The target is a helix-turn-helix domain-containing protein from Alteromonas, and the sequence used here may be just one domain of it: MKNEHQKNSLESTYVDLINSKQLSQSELRLYIIIYSSSQEAFANGQLYSPSQEALGHILGCSQPQISRGLKKLSELGLIDYKDYRHNGAKLCIPVKPESAAKILSLH

The binder is an antibody Fv, which starts as: VH: EVQLVESGGGLVQPGGSLRLSCAASGFTFSDYNMHWVRQAPGKGLEWVASISPRFGLTYYADSVKGRFTISADTSKNTAYLQMNSLRAEDTAVYYCARGSTPNSPTPRTSFDYWGQGTLVTVSS VL: DIQMTQSPSSLSASVGDRVTITCRASQSIFGFLAWYQQKPGKAPKLLIYSASSLESGVPSRFSGSRSGTDFTLTISSLQPEDFATYYCQQYVSETLTFGQGTKVEIK

Every structure and every effect on binding described here is predicted by computation, and none is measured. Numbering runs sequentially along each chain and follows no antibody scheme. Binder residues carry the label VH or VL, and unlabelled residues belong to the target.

The site spans helices, strands and loops. At its helical end, CDR-H2 sets VH F55 against L76, G77 and I103, and VH L57 against S99, K102 and I103. CDR-H3 covers the strands and the loops beside them: VH S104 hydrogen-bonds to D80, VH P105 rests on G77, D80 and V95, and VH R108 lies against I93. From CDR-L1, VL F30 meets the loop of G45, Q46 and L47, and VL F32 also touches L47. In CDR-L3, VL E94 forms a salt bridge with K96. Each step makes one swap in the parent, meaning the best design so far, and is judged against it.

Step 1 puts VH T106I in the binder, and the prediction is that it is likely on par with the parent. The threonine, in CDR-H3, only grazes V95. Isoleucine keeps the branch at the beta carbon but trades the hydroxyl for more hydrocarbon, and it settles against both I93 and V95. Elsewhere, VH L57 loses its contact with K102. A hydrophobic side chain suits these neighbours, yet a plausible new contact does not always bring a better outcome. The starting design remains the parent.

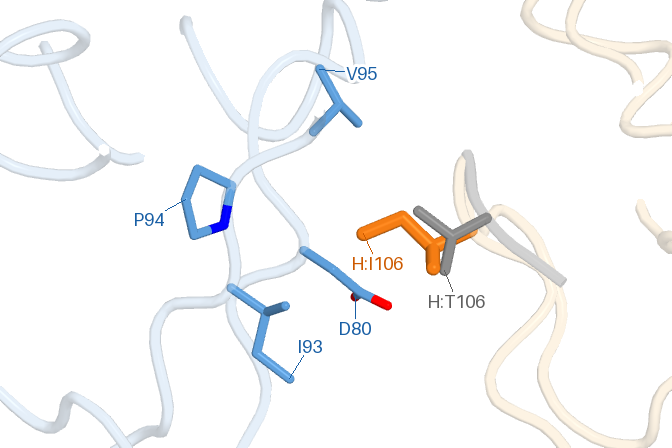
VH T106I is shown with the old side chain in gray, the new one in orange, and target D80, I93, P94 and V95 in blue. The close-ups each come from a single predicted structure, whose polar contacts are dashed; a bond that most other predictions lack is treated as absent in the text.

In step 2, the VH G56W variant is modelled as probably an equally good binder versus the parent. This CDR-H2 glycine sits between VH F55 and VH L57 and makes only glancing contact with K102 and L106. Tryptophan lays its large ring system against L106, and across the interface VL F30 picks up F42. There is evidently room for bulk here, but covering L106 seems to add little. The swap is not kept.

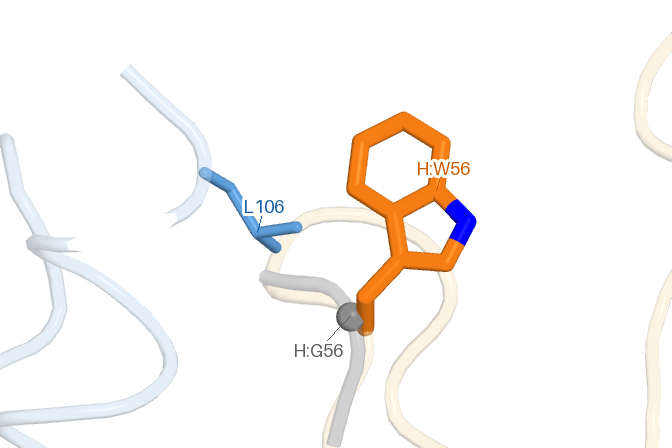
VH G56W is shown beside target L106.

In step 3, predicted binding to the target under VH L57F is severely impaired. The parent's leucine fits against S99, K102 and I103 on one face of a helix. With phenylalanine, the complex cannot be placed reliably, so there are no new contacts to interpret. One possibility is that a rigid, flat ring cannot fit where the smaller, branched leucine does, although both are hydrophobic. Leucine stays.

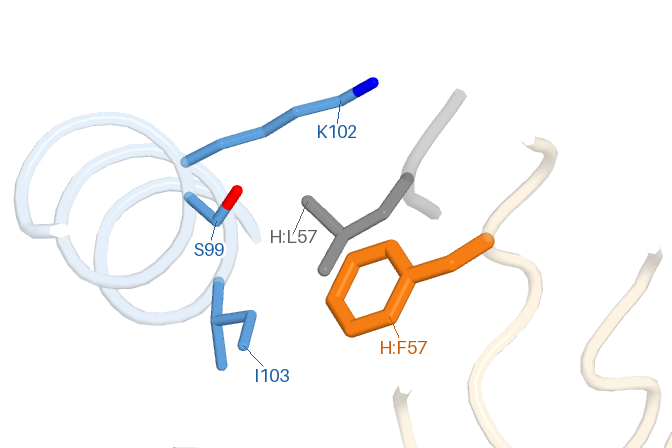
VH L57F is shown with target S99, K102 and I103.

In step 4, the binder carrying VL Q27R shows a computed gain in affinity in comparison to the parent. The glutamine, in CDR-L1, has no lasting contact with the target. Arginine reaches F42, packing against it and donating a hydrogen bond to its backbone, and VL F30 gains contact with F42 too. Arginine offers a long hydrocarbon stem tipped with hydrogen-bond donors. Since no salt bridge appears, the benefit probably comes from that reach and the fuller coverage of F42. This variant becomes the parent.

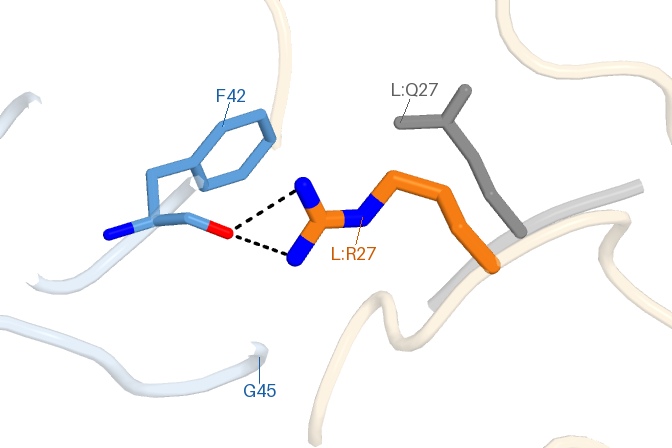
VL Q27R is shown near target F42 and G45.

Step 5, VH R54N, is predicted to be strongly affinity-reducing. The CDR-H2 arginine only brushes E75, and asparagine makes no consistent contact at all. Two contacts present in the parent also vanish elsewhere: the hydrogen bond from the backbone of VH P102 to K82, and the packing of VL F32 against Y84. The small direct contact hardly explains so large a loss. The arginine may supply a longer-range attraction to the acidic E75, or help set how the Fv sits on the target. It is retained.

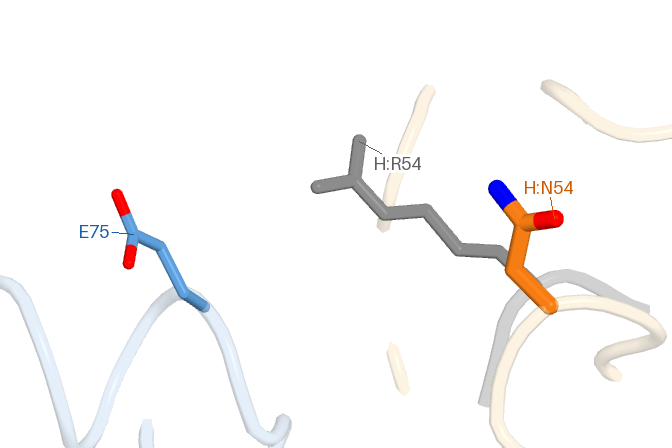
VH R54N is shown next to target E75.

In step 6, with VH R108K present, modelled binding appears greatly diminished. This CDR-H3 arginine lies against I93, whereas lysine scarcely reaches it. Both carry a positive charge, so the difference probably lies in shape. Arginine is longer and ends in a flat guanidinium group that can lie on a hydrophobic side chain, which lysine's small amino group does poorly. A swap that conserves charge need not conserve packing, and this one is dropped.

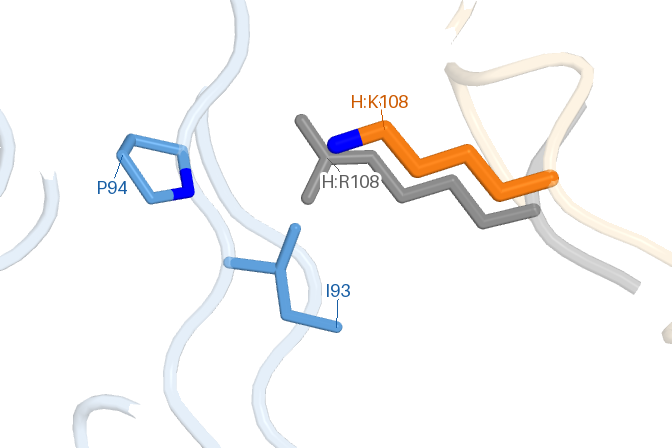
VH R108K is shown with target I93 and P94.

Step 7 places VL G31W in the binder, which by prediction is likely a better binder than the parent. The CDR-L1 glycine has no stable contact, while tryptophan spreads across L47, R85 and L91. Two leucines and an arginine make good partners for an indole ring, offering aliphatic surface and a long side chain to lie along. The hydrogen bond from the VH P102 backbone to K82 is lost, apparently at a cost that the new packing outweighs. Compare step 2, where the same kind of swap finds only L106 and makes no clear difference. The parent now carries VL Q27R+G31W.

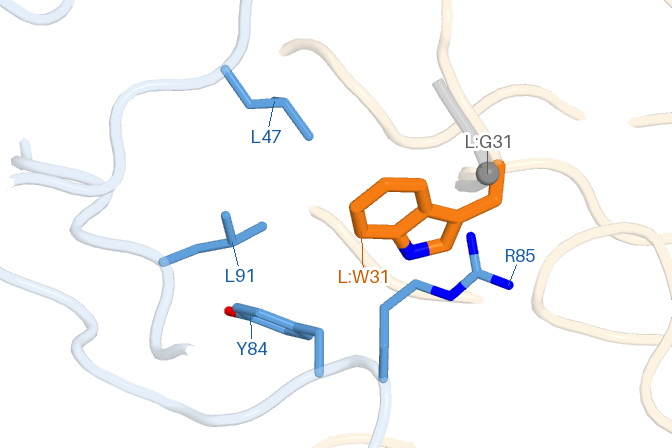
VL G31W is shown among target L47, Y84, R85 and L91.

Step 8 tries VH T106I again, and versus the new parent the variant is predicted to bind about equally well. As before, a light touch on V95 becomes packing against I93 and V95. This time no contact is lost elsewhere, which suggests that the loss at K102 in step 1 is not hiding a benefit. The extra packing itself seems to be worth little, and threonine stays.

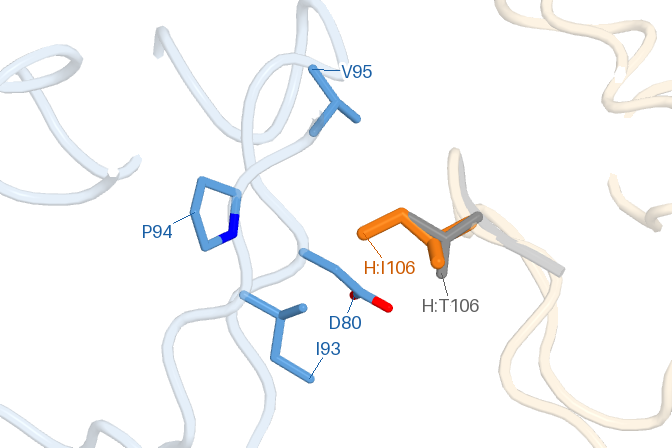
VH T106I is shown with target D80, I93, P94 and V95.

In step 9, computed binding under VH F55L is badly impaired. The phenylalanine covers L76 and G77, where a target helix gives way to a loop, and leucine keeps only G77. The hydrogen bond from VH S104 to D80 also goes, although VL W31 gains contact with Y84. A glycine leaves the target's backbone exposed, and a broad aromatic face plausibly covers such a spot better than a branched aliphatic chain. The parent is unchanged.

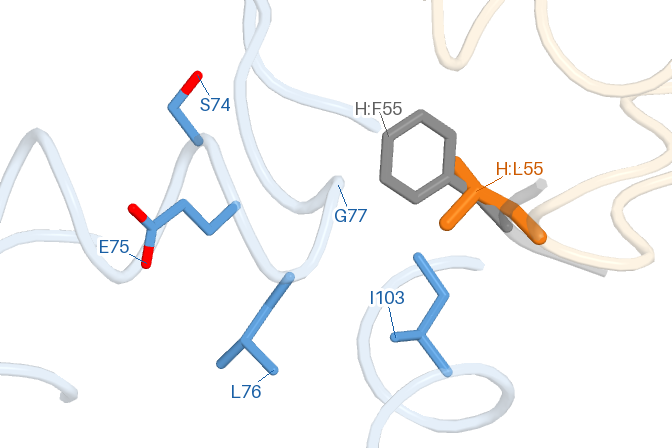
VH F55L is shown with target S74, E75, L76, G77 and I103.

In step 10, the binder carrying VL E94V shows a predicted loss of affinity relative to the parent. The CDR-L3 glutamate pairs with K96 in a salt bridge, while valine is uncharged and finds no steady partner. The likely reading is that an acidic side chain suits the neighbourhood of this lysine, and that a small hydrophobic one has nothing to offer in its place. The swap is discarded.

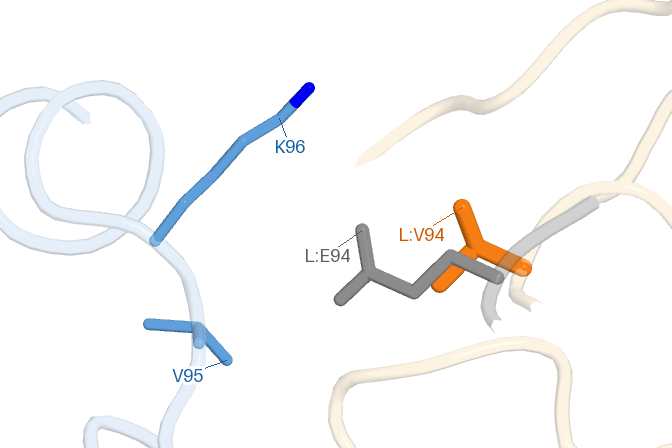
VL E94V is shown near target V95 and K96.

Step 11, VH T106K, is computed to be strongly affinity-reducing. Where threonine just skims V95, lysine packs against it and adds a hydrogen bond to the backbone of P94. These contacts do not explain the result. Perhaps bringing a charge up against a largely hydrophobic patch costs more in lost hydration than the hydrogen bond returns, or perhaps CDR-H3 needs a beta-branched residue here to hold its shape. The parent keeps its threonine.

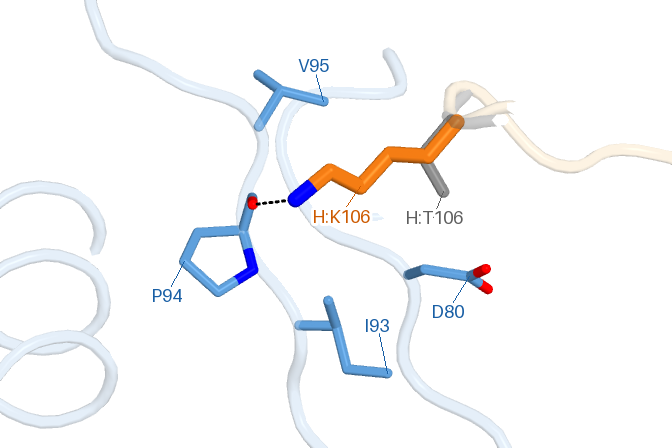
VH T106K is shown beside target D80, I93, P94 and V95.

In step 12, in the presence of VL E94D, modelled binding appears enhanced. Aspartate keeps the negative charge on a side chain one carbon shorter. The salt bridge with K96 fades to a marginal contact, and VH L57 loses its packing against K102, so the contacts alone do not account for the gain. Read together with step 10, the result suggests that negative charge near K96 matters more than a close ion pair. The shorter side chain may also suit CDR-L3 better. The parent becomes VL Q27R+G31W+E94D.

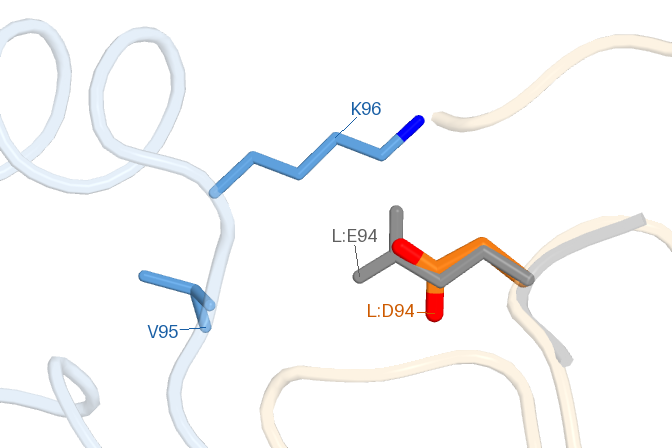
VL E94D is shown with target V95 and K96.

Step 13 introduces VL F30A, and the prediction is that this is likely a poorer binder than the parent. The phenylalanine spans F42, G45, Q46 and L47, of which alanine retains only L47. Nearby, VL S28 now touches G45 and hydrogen-bonds to its backbone. That small polar contact apparently cannot make up for an aromatic ring lying across the whole stretch. Phenylalanine is kept.

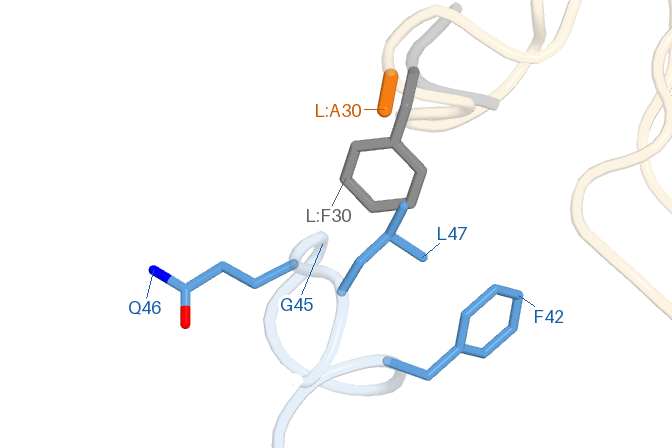
VL F30A is shown with target F42, G45, Q46 and L47.

In step 14, the VH F55I variant is modelled as probably the weaker binder versus the parent. Isoleucine touches I103 but gives up the ring's contacts with L76 and G77. The setback is smaller than with leucine in step 9, yet both aliphatic replacements lose L76 and both fall behind. This supports the inference that the position depends on the size and flatness of the ring as well as its hydrophobicity. The swap is not carried forward.

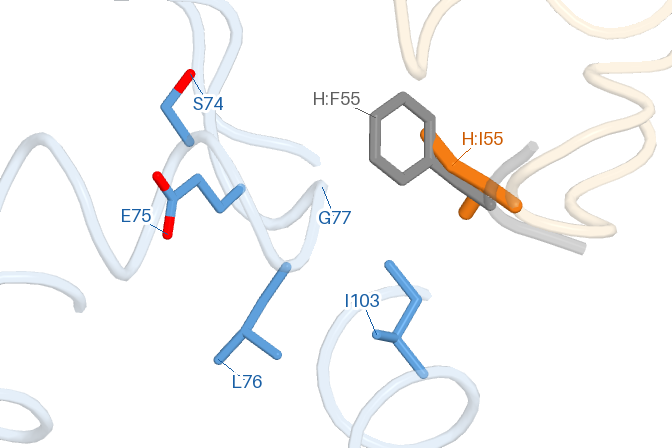
VH F55I is shown beside target S74, E75, L76, G77 and I103.

In step 15, the binder carrying VH T106P shows a large predicted loss of affinity in comparison to the parent. Local contacts change little, since threonine grazes V95 and proline grazes D80 and V95. Farther away, VL R27 loses its hydrogen bond to the F42 backbone, while VL D94 gains a salt bridge with K96. Proline restricts the backbone and removes its amide hydrogen, so it may reshape CDR-H3 and shift the seating of the whole Fv. The parent stands.

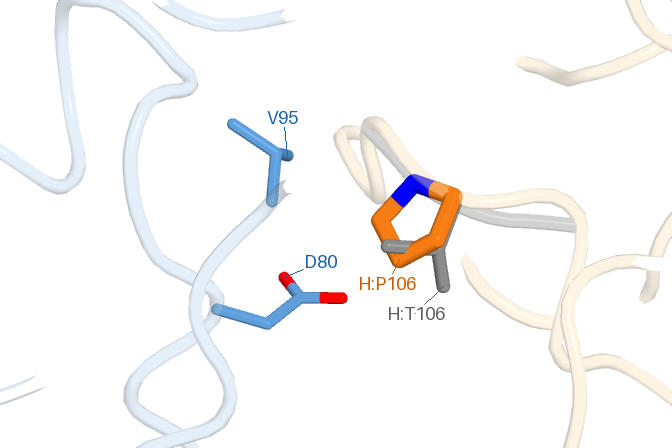
VH T106P is shown near target D80 and V95.

The best design overall is VL Q27R+G31W+E94D, with VH unchanged. It is predicted to bind far better than the starting design, and its interface is modelled with confidence. Its sequence is: VH: EVQLVESGGGLVQPGGSLRLSCAASGFTFSDYNMHWVRQAPGKGLEWVASISPRFGLTYYADSVKGRFTISADTSKNTAYLQMNSLRAEDTAVYYCARGSTPNSPTPRTSFDYWGQGTLVTVSS VL: DIQMTQSPSSLSASVGDRVTITCRASRSIFWFLAWYQQKPGKAPKLLIYSASSLESGVPSRFSGSRSGTDFTLTISSLQPEDFATYYCQQYVSDTLTFGQGTKVEIK

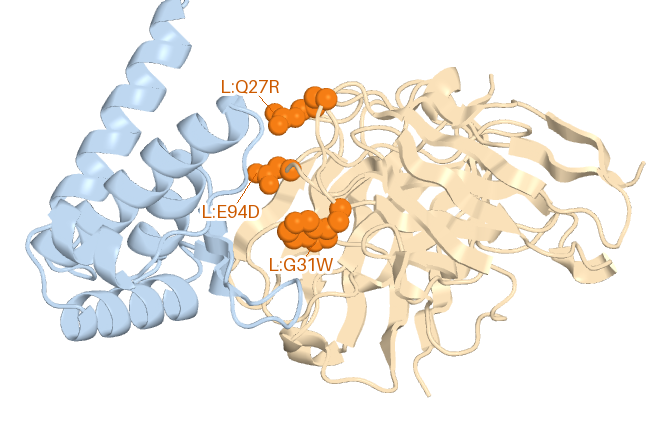
The whole final complex is shown with the target in pale blue, the binder in pale orange, and the side chains that differ from the start as orange spheres.

Against this target, the predictions favor a CDR-L1 with long and aromatic side chains: arginine at VL 27 to reach F42 and its backbone, phenylalanine at VL 30 across F42 and the G45 to L47 loop, and tryptophan at VL 31 on L47, R85 and L91. Near K96 they favor an acidic residue at VL 94, with aspartate ahead of glutamate. In VH they favor keeping arginine at 54 near E75, phenylalanine at 55 on L76 and G77, leucine at 57 on S99 and I103, and arginine at 108 on I93. CDR-H3 also holds K82 through VH T101 and VH N103, and D80 through VH S104 and VH P105, though no swap tests those positions.

The predictions are indifferent to tryptophan at VH 56 and isoleucine at VH 106. They argue against lysine or proline at VH 106, alanine at VL 30, and the loss of charge in VH R54N or VL E94V. They also argue against several swaps that look conservative, namely leucine or isoleucine at VH 55, phenylalanine at VH 57 and lysine at VH 108, where the exact shape of the side chain seems to count.